# A nanobody against an anti-sigma factor antagonist

The target was an anti-sigma factor antagonist from a Thermoleophilaceae bacterium.

Target sequence: MADGGMVGLEIEERDEVVIARLTGELDIAEATFTGEAIAAAVSTARLGLVVDCSKLEFIDSSGIAMLFSLARRLASRRQSMRVAADPEGPVARVLEIVEFERAAPVVAEPEAAITDIQSPPA

Starting nanobody, numbered sequentially along the chain: QVQLVESGGGLVQAGGSLRLSCAASESISSFLAMGWFRQAPGPEREFVATIFIGNGSPYYRNSVKGRFTISRDNAKNTVYLQMNNMKPEDTAVYYCAAGRKVSLFNPKGYSYWGQGTQVTVSS

Folding the sequences together gives this model.
Amino acid sequence: MADGGMVGLEIEERDEVVIARLTGELDIAEATFTGEAIAAAVSTARLGLVVDCSKLEFIDSSGIAMLFSLARRLASRRQSMRVAADPEGPVARVLEIVEFERAAPVVAEPEAAITDIQSPPA
Amino acid sequence: QVQLVESGGGLVQAGGSLRLSCAASESISSFLAMGWFRQAPGPEREFVATIFIGNGSPYYRNSVKGRFTISRDNAKNTVYLQMNNMKPEDTAVYYCAAGRKVSLFNPKGYSYWGQGTQVTVSS
Repeated sequence: MADGGMVGLEIEERDEVVIARLTGELDIAEATFTGEAIAAAVSTARLGLVVDCSKLEFIDSSGIAMLFSLARRLASRRQSMRVAADPEGPVARVLEIVEFERAAPVVAEPEAAITDIQSPPA
Repeated sequence: QVQLVESGGGLVQAGGSLRLSCAASESISSFLAMGWFRQAPGPEREFVATIFIGNGSPYYRNSVKGRFTISRDNAKNTVYLQMNNMKPEDTAVYYCAAGRKVSLFNPKGYSYWGQGTQVTVSS
């Protein structure tokens, strides 16, 4: 995990929205730990979560399963979730293939995702 | 202006235990997370454990899970690292870190640091 930065995870909170920024490669070696770290950061008192994959270079089926698991957890707590991904990047294409939008919205810009969560639909 | 002071380091035999403390000069509730990094001979500080201050949820490097426990005491503005079943590869200078925005695995993501405390595990 700390042995060469196969995945980087940065966590920040802005006004009750947690932003988890992923970089590098997210695969079976790191997926479970990464998911648990993000889940712990988004406590029940938070409005929701943005997982920013816009600089993530690679994601496999374990990383995808981790994102679905986060989405299910947040949904059970009635918290919002968004995933940001570069629309021309490899992660966005994988998210489209697996139809991740059925679990949580996928957006191009992480800042827009934060604003969406802070301004819930009527 | 934030000061972090580590204590509790020292020499221990393999299989033994040590407890590190990190006292903050002001309320730790203002931080998102606090944690421990360590540096063995070499250039890199490696992640050991971190705790989210708001809910107390801990995270560990895989090699220390089950052996190390991080906890916090908000009233004393202190974070602890209980290290059990210690191994020679745990030998390092242990640094306390804190931030209001953190990169859990990257030392550069933490804004405040202690001076470090030496931990040595002998065979």

All structures and binding outcomes described here were predicted by computation, and none came from an experiment.

## The CDR2 and CDR3 contacts

The first trial combined Phe52Pro in CDR2 with Leu104Arg in CDR3. Phe52 had rested on the target's Ile11 and Ala41, while Leu104 lay against target Leu9 and Ile11 and shared a backbone hydrogen bond with Leu9. Predicted binding was worse than that of the current lead, the starting design. The variant could not be placed reliably, perhaps because this nonpolar patch had lost an aromatic ring and received a charge.

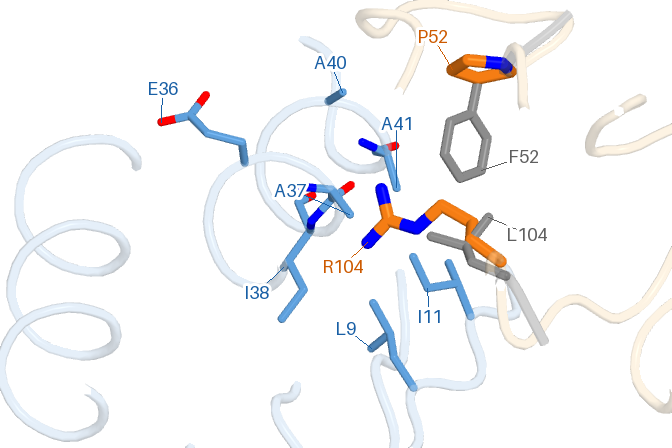
Phe52Pro and Leu104Arg overlaid on the earlier pose near target Leu9, Ile11 and Ala41, with old side chains gray, new ones orange and target residues blue. Each close-up shows one of several predicted models, with close polar atoms joined by dashes; the description keeps to bonds found in a majority of the models.

Trial 2 introduced Phe52Leu, Asn55Met, Tyr59His and Phe105Tyr. Asn55 had hydrogen-bonded to the backbone of target Ala40 and touched Ser43. Tyr59 had covered the target helix at Phe33, Glu36, Ala37 and Ala40, bonding to the backbone of Ala37 and Ala41, and Phe105 had contacted target Leu9 and Phe33. With these mutations present, the modelled hold loosened. No dependable pose emerged to show which was responsible.

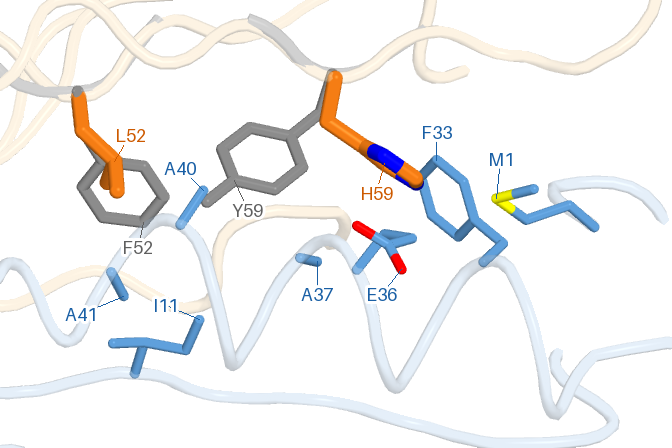
Tyr59His and Phe52Leu superimposed on the earlier pose beside target Ile11, Phe33, Ala37 and Ala41.

Trial 3 comprised Leu32Tyr in CDR1, Phe52Trp, Ser57Pro and Val102Leu. Leu32, like Phe52, had touched target Ile11, Val102 had paired with that residue's backbone, and Ser57 had rested on target Ala40. The computed effect was unfavorable for binding, and the arrangement of the complex was uncertain. Three larger side chains may have crowded the target's Ile11.

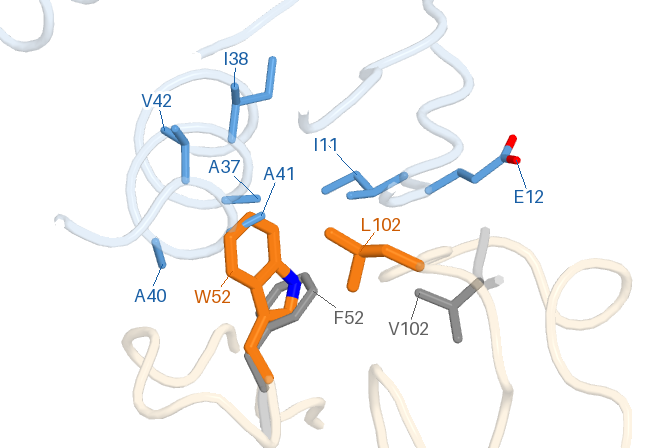
Phe52Trp and Val102Leu overlaid on the earlier pose near target Ile11, Ala40 and Ala41.

Lys101Tyr and Leu104Ile made up trial 4. Lys101 had formed salt bridges with target Glu10 and Glu12, close to the like-charged Arg21, and Leu104 had lain against the same strand. The pair came out behind the current lead in the prediction, without a trustworthy pose. Removing a positive charge beside two glutamates was a possible cause, though it was not isolated.

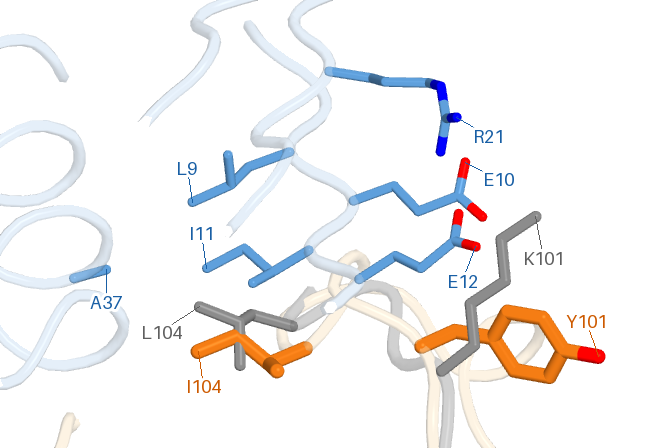
Lys101Tyr and Leu104Ile set on the earlier pose alongside target Leu9, Glu10, Glu12 and Arg21.

## The strand at target Leu9 and Ile11

Trial 5 brought together Gly54Glu, Val102Leu, Phe105Gly and Gly109Pro. Neither glycine had made steady contact, whereas Val102 had bonded to target Ile11 and Phe105 had touched target Leu9 and Phe33. The predicted affinity trailed that of the current lead, and no binding mode was well supported. Losing the ring probably cost nonpolar contact, and exchanging glycines may have disturbed the loops.

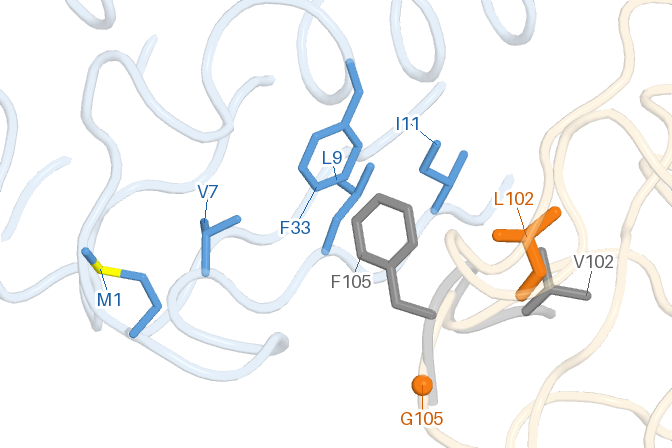
Val102Leu and Phe105Gly with target Leu9, Ile11 and Phe33.

Trial 6 made only Leu104Val, shortening a side chain that had lain on target Leu9 and Ile11. Bearing this substitution, the binder was expected to bind about as strongly as before. Valine kept both contacts and the backbone bond to Leu9, although the binder's Tyr59 lost its bond to target Ala37. The smaller side chain apparently sufficed, but the current lead was retained.

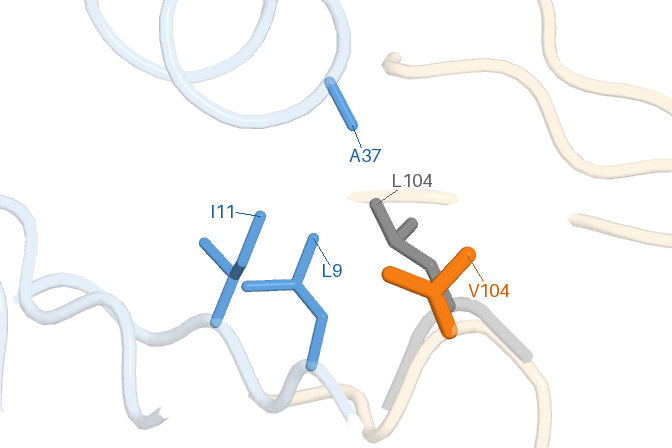
Leu104Val beside target Leu9, Ile11 and Ala37.

## The helix around target Ala40 and the neighboring strand

Trial 7 joined Asn55Asp and Ser57Asn, where the original residues had met target Ala40, to Val102Leu, at the backbone pairing with target Ile11, and Tyr110Phe, which had no steady partner. Computed binding was worse than that of the current lead. The binder's position remained unresolved, so contacts offered no explanation.

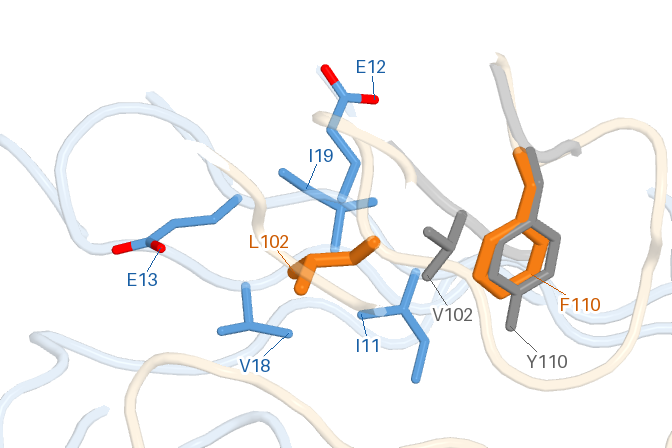
Val102Leu and Tyr110Phe overlaid on the earlier pose near target Ile11, Glu12 and Glu13.

Trial 8 carried Asn55Tyr, Ser57Arg, Val102Ala and Ser103Asn. The first two positions had faced target Ala40, and the others had met target Ile11 and Glu10, respectively. With this set in place, the predicted grip weakened and no convincing complex formed. Tyrosine and arginine may have been too bulky for the close approach to the helix.

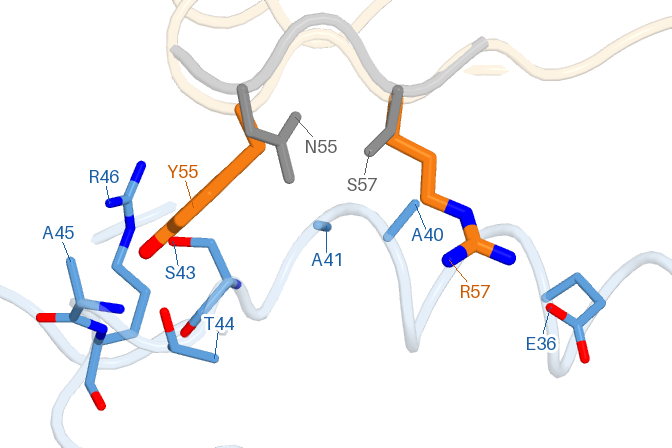
Asn55Tyr and Ser57Arg superimposed on the earlier pose near target Glu36, Ala40 and Ser43.

Trial 9 consisted of Phe52Leu, Val102Leu, Ser103Thr and Leu104Tyr. The three CDR3 residues had run along target Leu9, Glu10 and Ile11, with Phe52 also touching Ile11. The modelled effect on binding was unfavorable, and the pose was again doubtful. Enlarging three consecutive side chains might have hindered pairing with the strand.

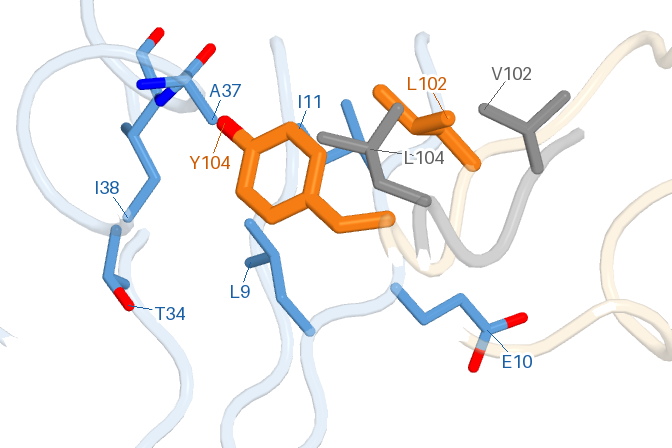
Leu104Tyr and Val102Leu set on the earlier pose by target Leu9, Glu10 and Ile11.

Trial 10 combined Asn55Ser, Ser57Val, Tyr59Ile and Leu104Val, changing three polar residues that had faced the target helix and the leucine on its strand. The variant came out far ahead in the prediction and became the current lead. Ser55 preserved the bond to target Ala40, Val57 rested on that alanine, and Ile59 covered target Phe33, Ala37 and Ala40 without tyrosine's hydrogen bonds. Val104 kept its contacts, while the binder's Lys101 lost its salt bridge to target Glu12. Since Leu104Val alone had been neutral, the gain probably involved the CDR2 mutations, whose compact, largely nonpolar side chains would suit an alanine-rich surface. Their separate contributions were unknown.

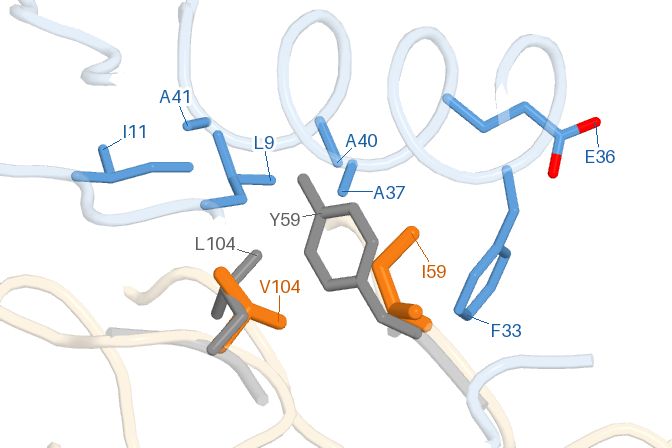
Tyr59Ile and Leu104Val with target Leu9, Ile11, Phe33, Ala37 and Ala40.

## The loops and their periphery

Trial 11 added Leu32Val and Ser103Met. In the current lead, Leu32 had contacted target Ile11 and Glu12, and Ser103 had only grazed target Leu9 and Glu10. The computed affinity exceeded that of the current lead, and both mutations were carried forward. Val32 kept the same partners and Met103 lay against Glu10, although the binder's Lys101 lost its salt bridge there. Methionine's longer chain may have covered more of the strand, but neither mutation was tried alone.

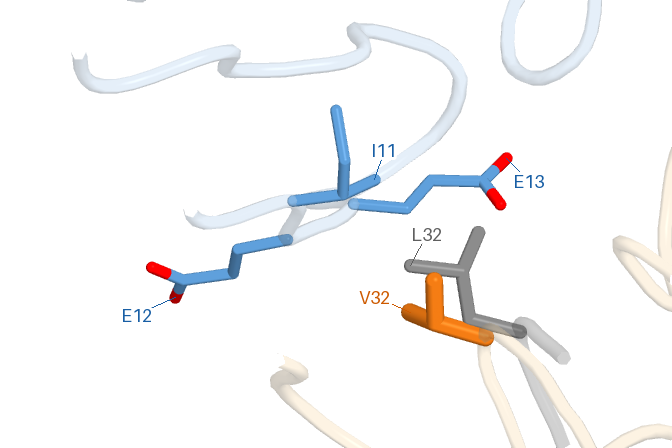
Leu32Val near target Ile11, Glu12 and Glu13.

Trial 12 restored the original helix-facing residues through Ser55Asn, Val57Ser and Ile59Tyr, and added Val102Ala at the pairing with target Ile11. Bearing these substitutions, the binder was predicted to bind far less strongly, and it lacked a credible pose. This fitted a preference for the compact CDR2 set, although Val102Ala could also have contributed.

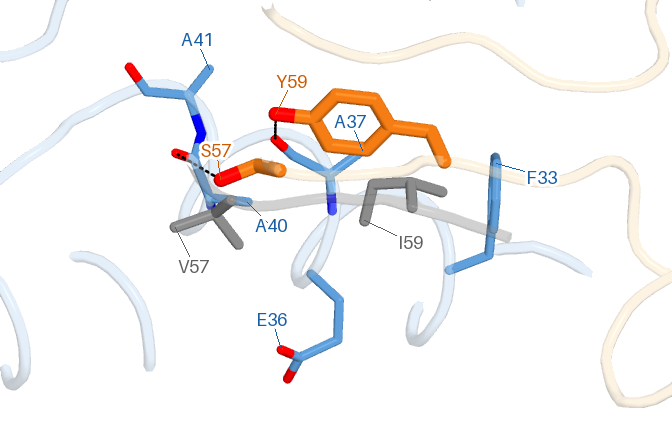
Ile59Tyr and Val57Ser beside target Phe33, Glu36, Ala37 and Ala40.

Trial 13 paired Ile59Lys with Arg100Tyr. Ile59 had spanned target Phe33, Glu36, Ala37 and Ala40, while Arg100 had only brushed target Glu12. Modelled binding was far worse than that of the current lead. Lys59 kept Phe33 and formed a salt bridge with Glu36 but left both alanines, and Tyr100 made only glancing contacts. The binder's Lys101 also regained its bridge to target Glu12. The added ion pairs seemingly could not offset the lost nonpolar packing, the removal of Arg100, or both.

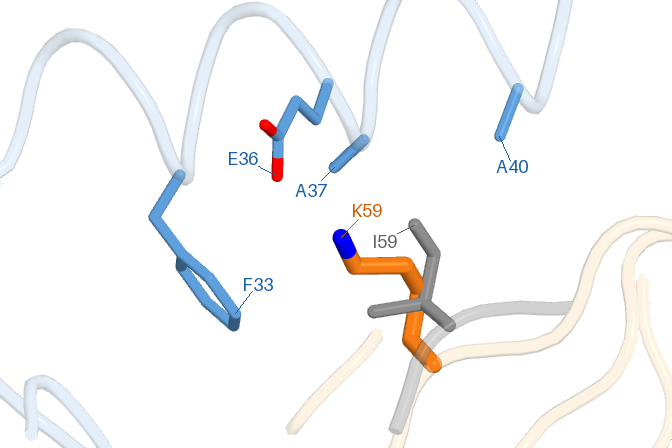
Ile59Lys with target Phe33, Glu36, Ala37 and Ala40.

Trial 14 introduced Phe52Trp and Val104Leu. Phe52 had contacted target Ile11, Ala40 and Ala41, and Val104 had held to target Leu9 and Ile11. With both present, the expected hold loosened greatly. Trp52 kept the same partners, but Leu104 gave up the strand, backbone bond included, for target Phe33, and the binder's Ile59 lost target Glu36 and Ala40. Leucine had fitted in the starting design, so the larger ring, alone or together with leucine, may have displaced the loops.

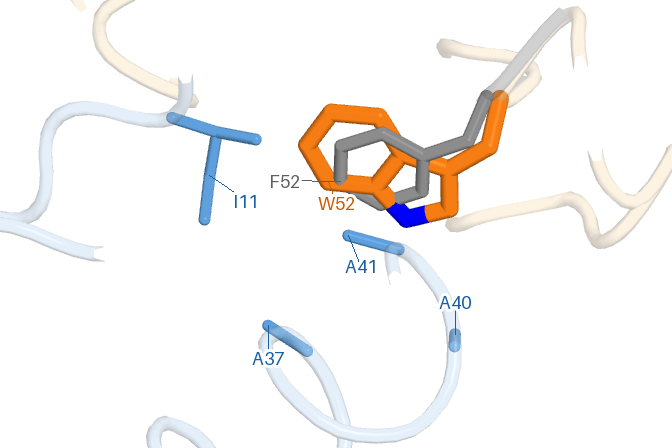
Phe52Trp near target Ile11, Ala37, Ala40 and Ala41.

Trial 15 made the single mutation Tyr110Trp, at a CDR3 position with no steady target contact. The predicted effect was favorable, and the variant became the current lead. Trp110 likewise had no steady partner. Elsewhere, the binder's Val32 lost target Ile11, Ile59 lost target Phe33 and Glu36, and Lys101 came near target Arg21. These contacts did not explain the gain, which may have arisen indirectly through the loop's shape.

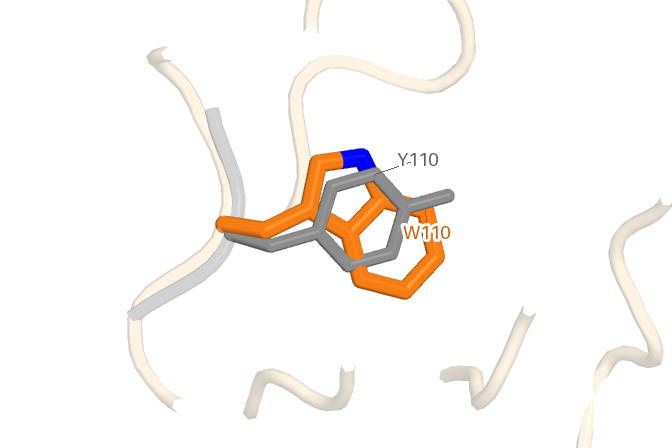
Tyr110Trp, with no target residue close enough to be drawn.

## The interface as a whole

The best design came from trial 15 and carried Leu32Val, Asn55Ser, Ser57Val, Tyr59Ile, Ser103Met, Leu104Val and Tyr110Trp. It had a confidently modelled interface and was predicted to bind far better than the starting nanobody.

Final sequence: QVQLVESGGGLVQAGGSLRLSCAASESISSFVAMGWFRQAPGPEREFVATIFIGSGVPIYRNSVKGRFTISRDNAKNTVYLQMNNMKPEDTAVYYCAAGRKVMVFNPKGWSYWGQGTQVTVSS

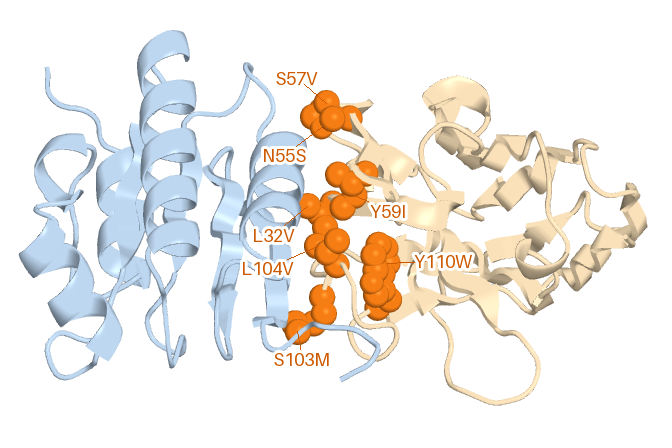
The final complex, with the target pale blue, the binder pale orange and the side chains that differ from the start as orange spheres.

Along the target strand, the predictions favored backbone pairing of the binder's Val102 and Val104 with Ile11 and Leu9, with Met103 lying over target Gly8 and Glu10. Against the helix they favored a compact set, with Ser55 bonding to the backbone of target Ala40 and the branched, nonpolar Val57 and Ile59 covering Ala40 and Ala37. Aromatic binder residues completed the interface: Phe52 on target Ile11, Ala40 and Ala41, Phe105 on target Leu9 and Phe33, and framework Phe47 on Phe33. Tryptophan was preferred to tyrosine at binder position 110, outside the contact surface.

The predictions disfavored variants with long charged residues at binder positions 57, 59 or 104, and every variant that replaced Phe52, Val102 or Phe105, although these changes always came with others. Salt bridges appeared dispensable, and the favored designs relied instead on backbone hydrogen bonds and close nonpolar packing.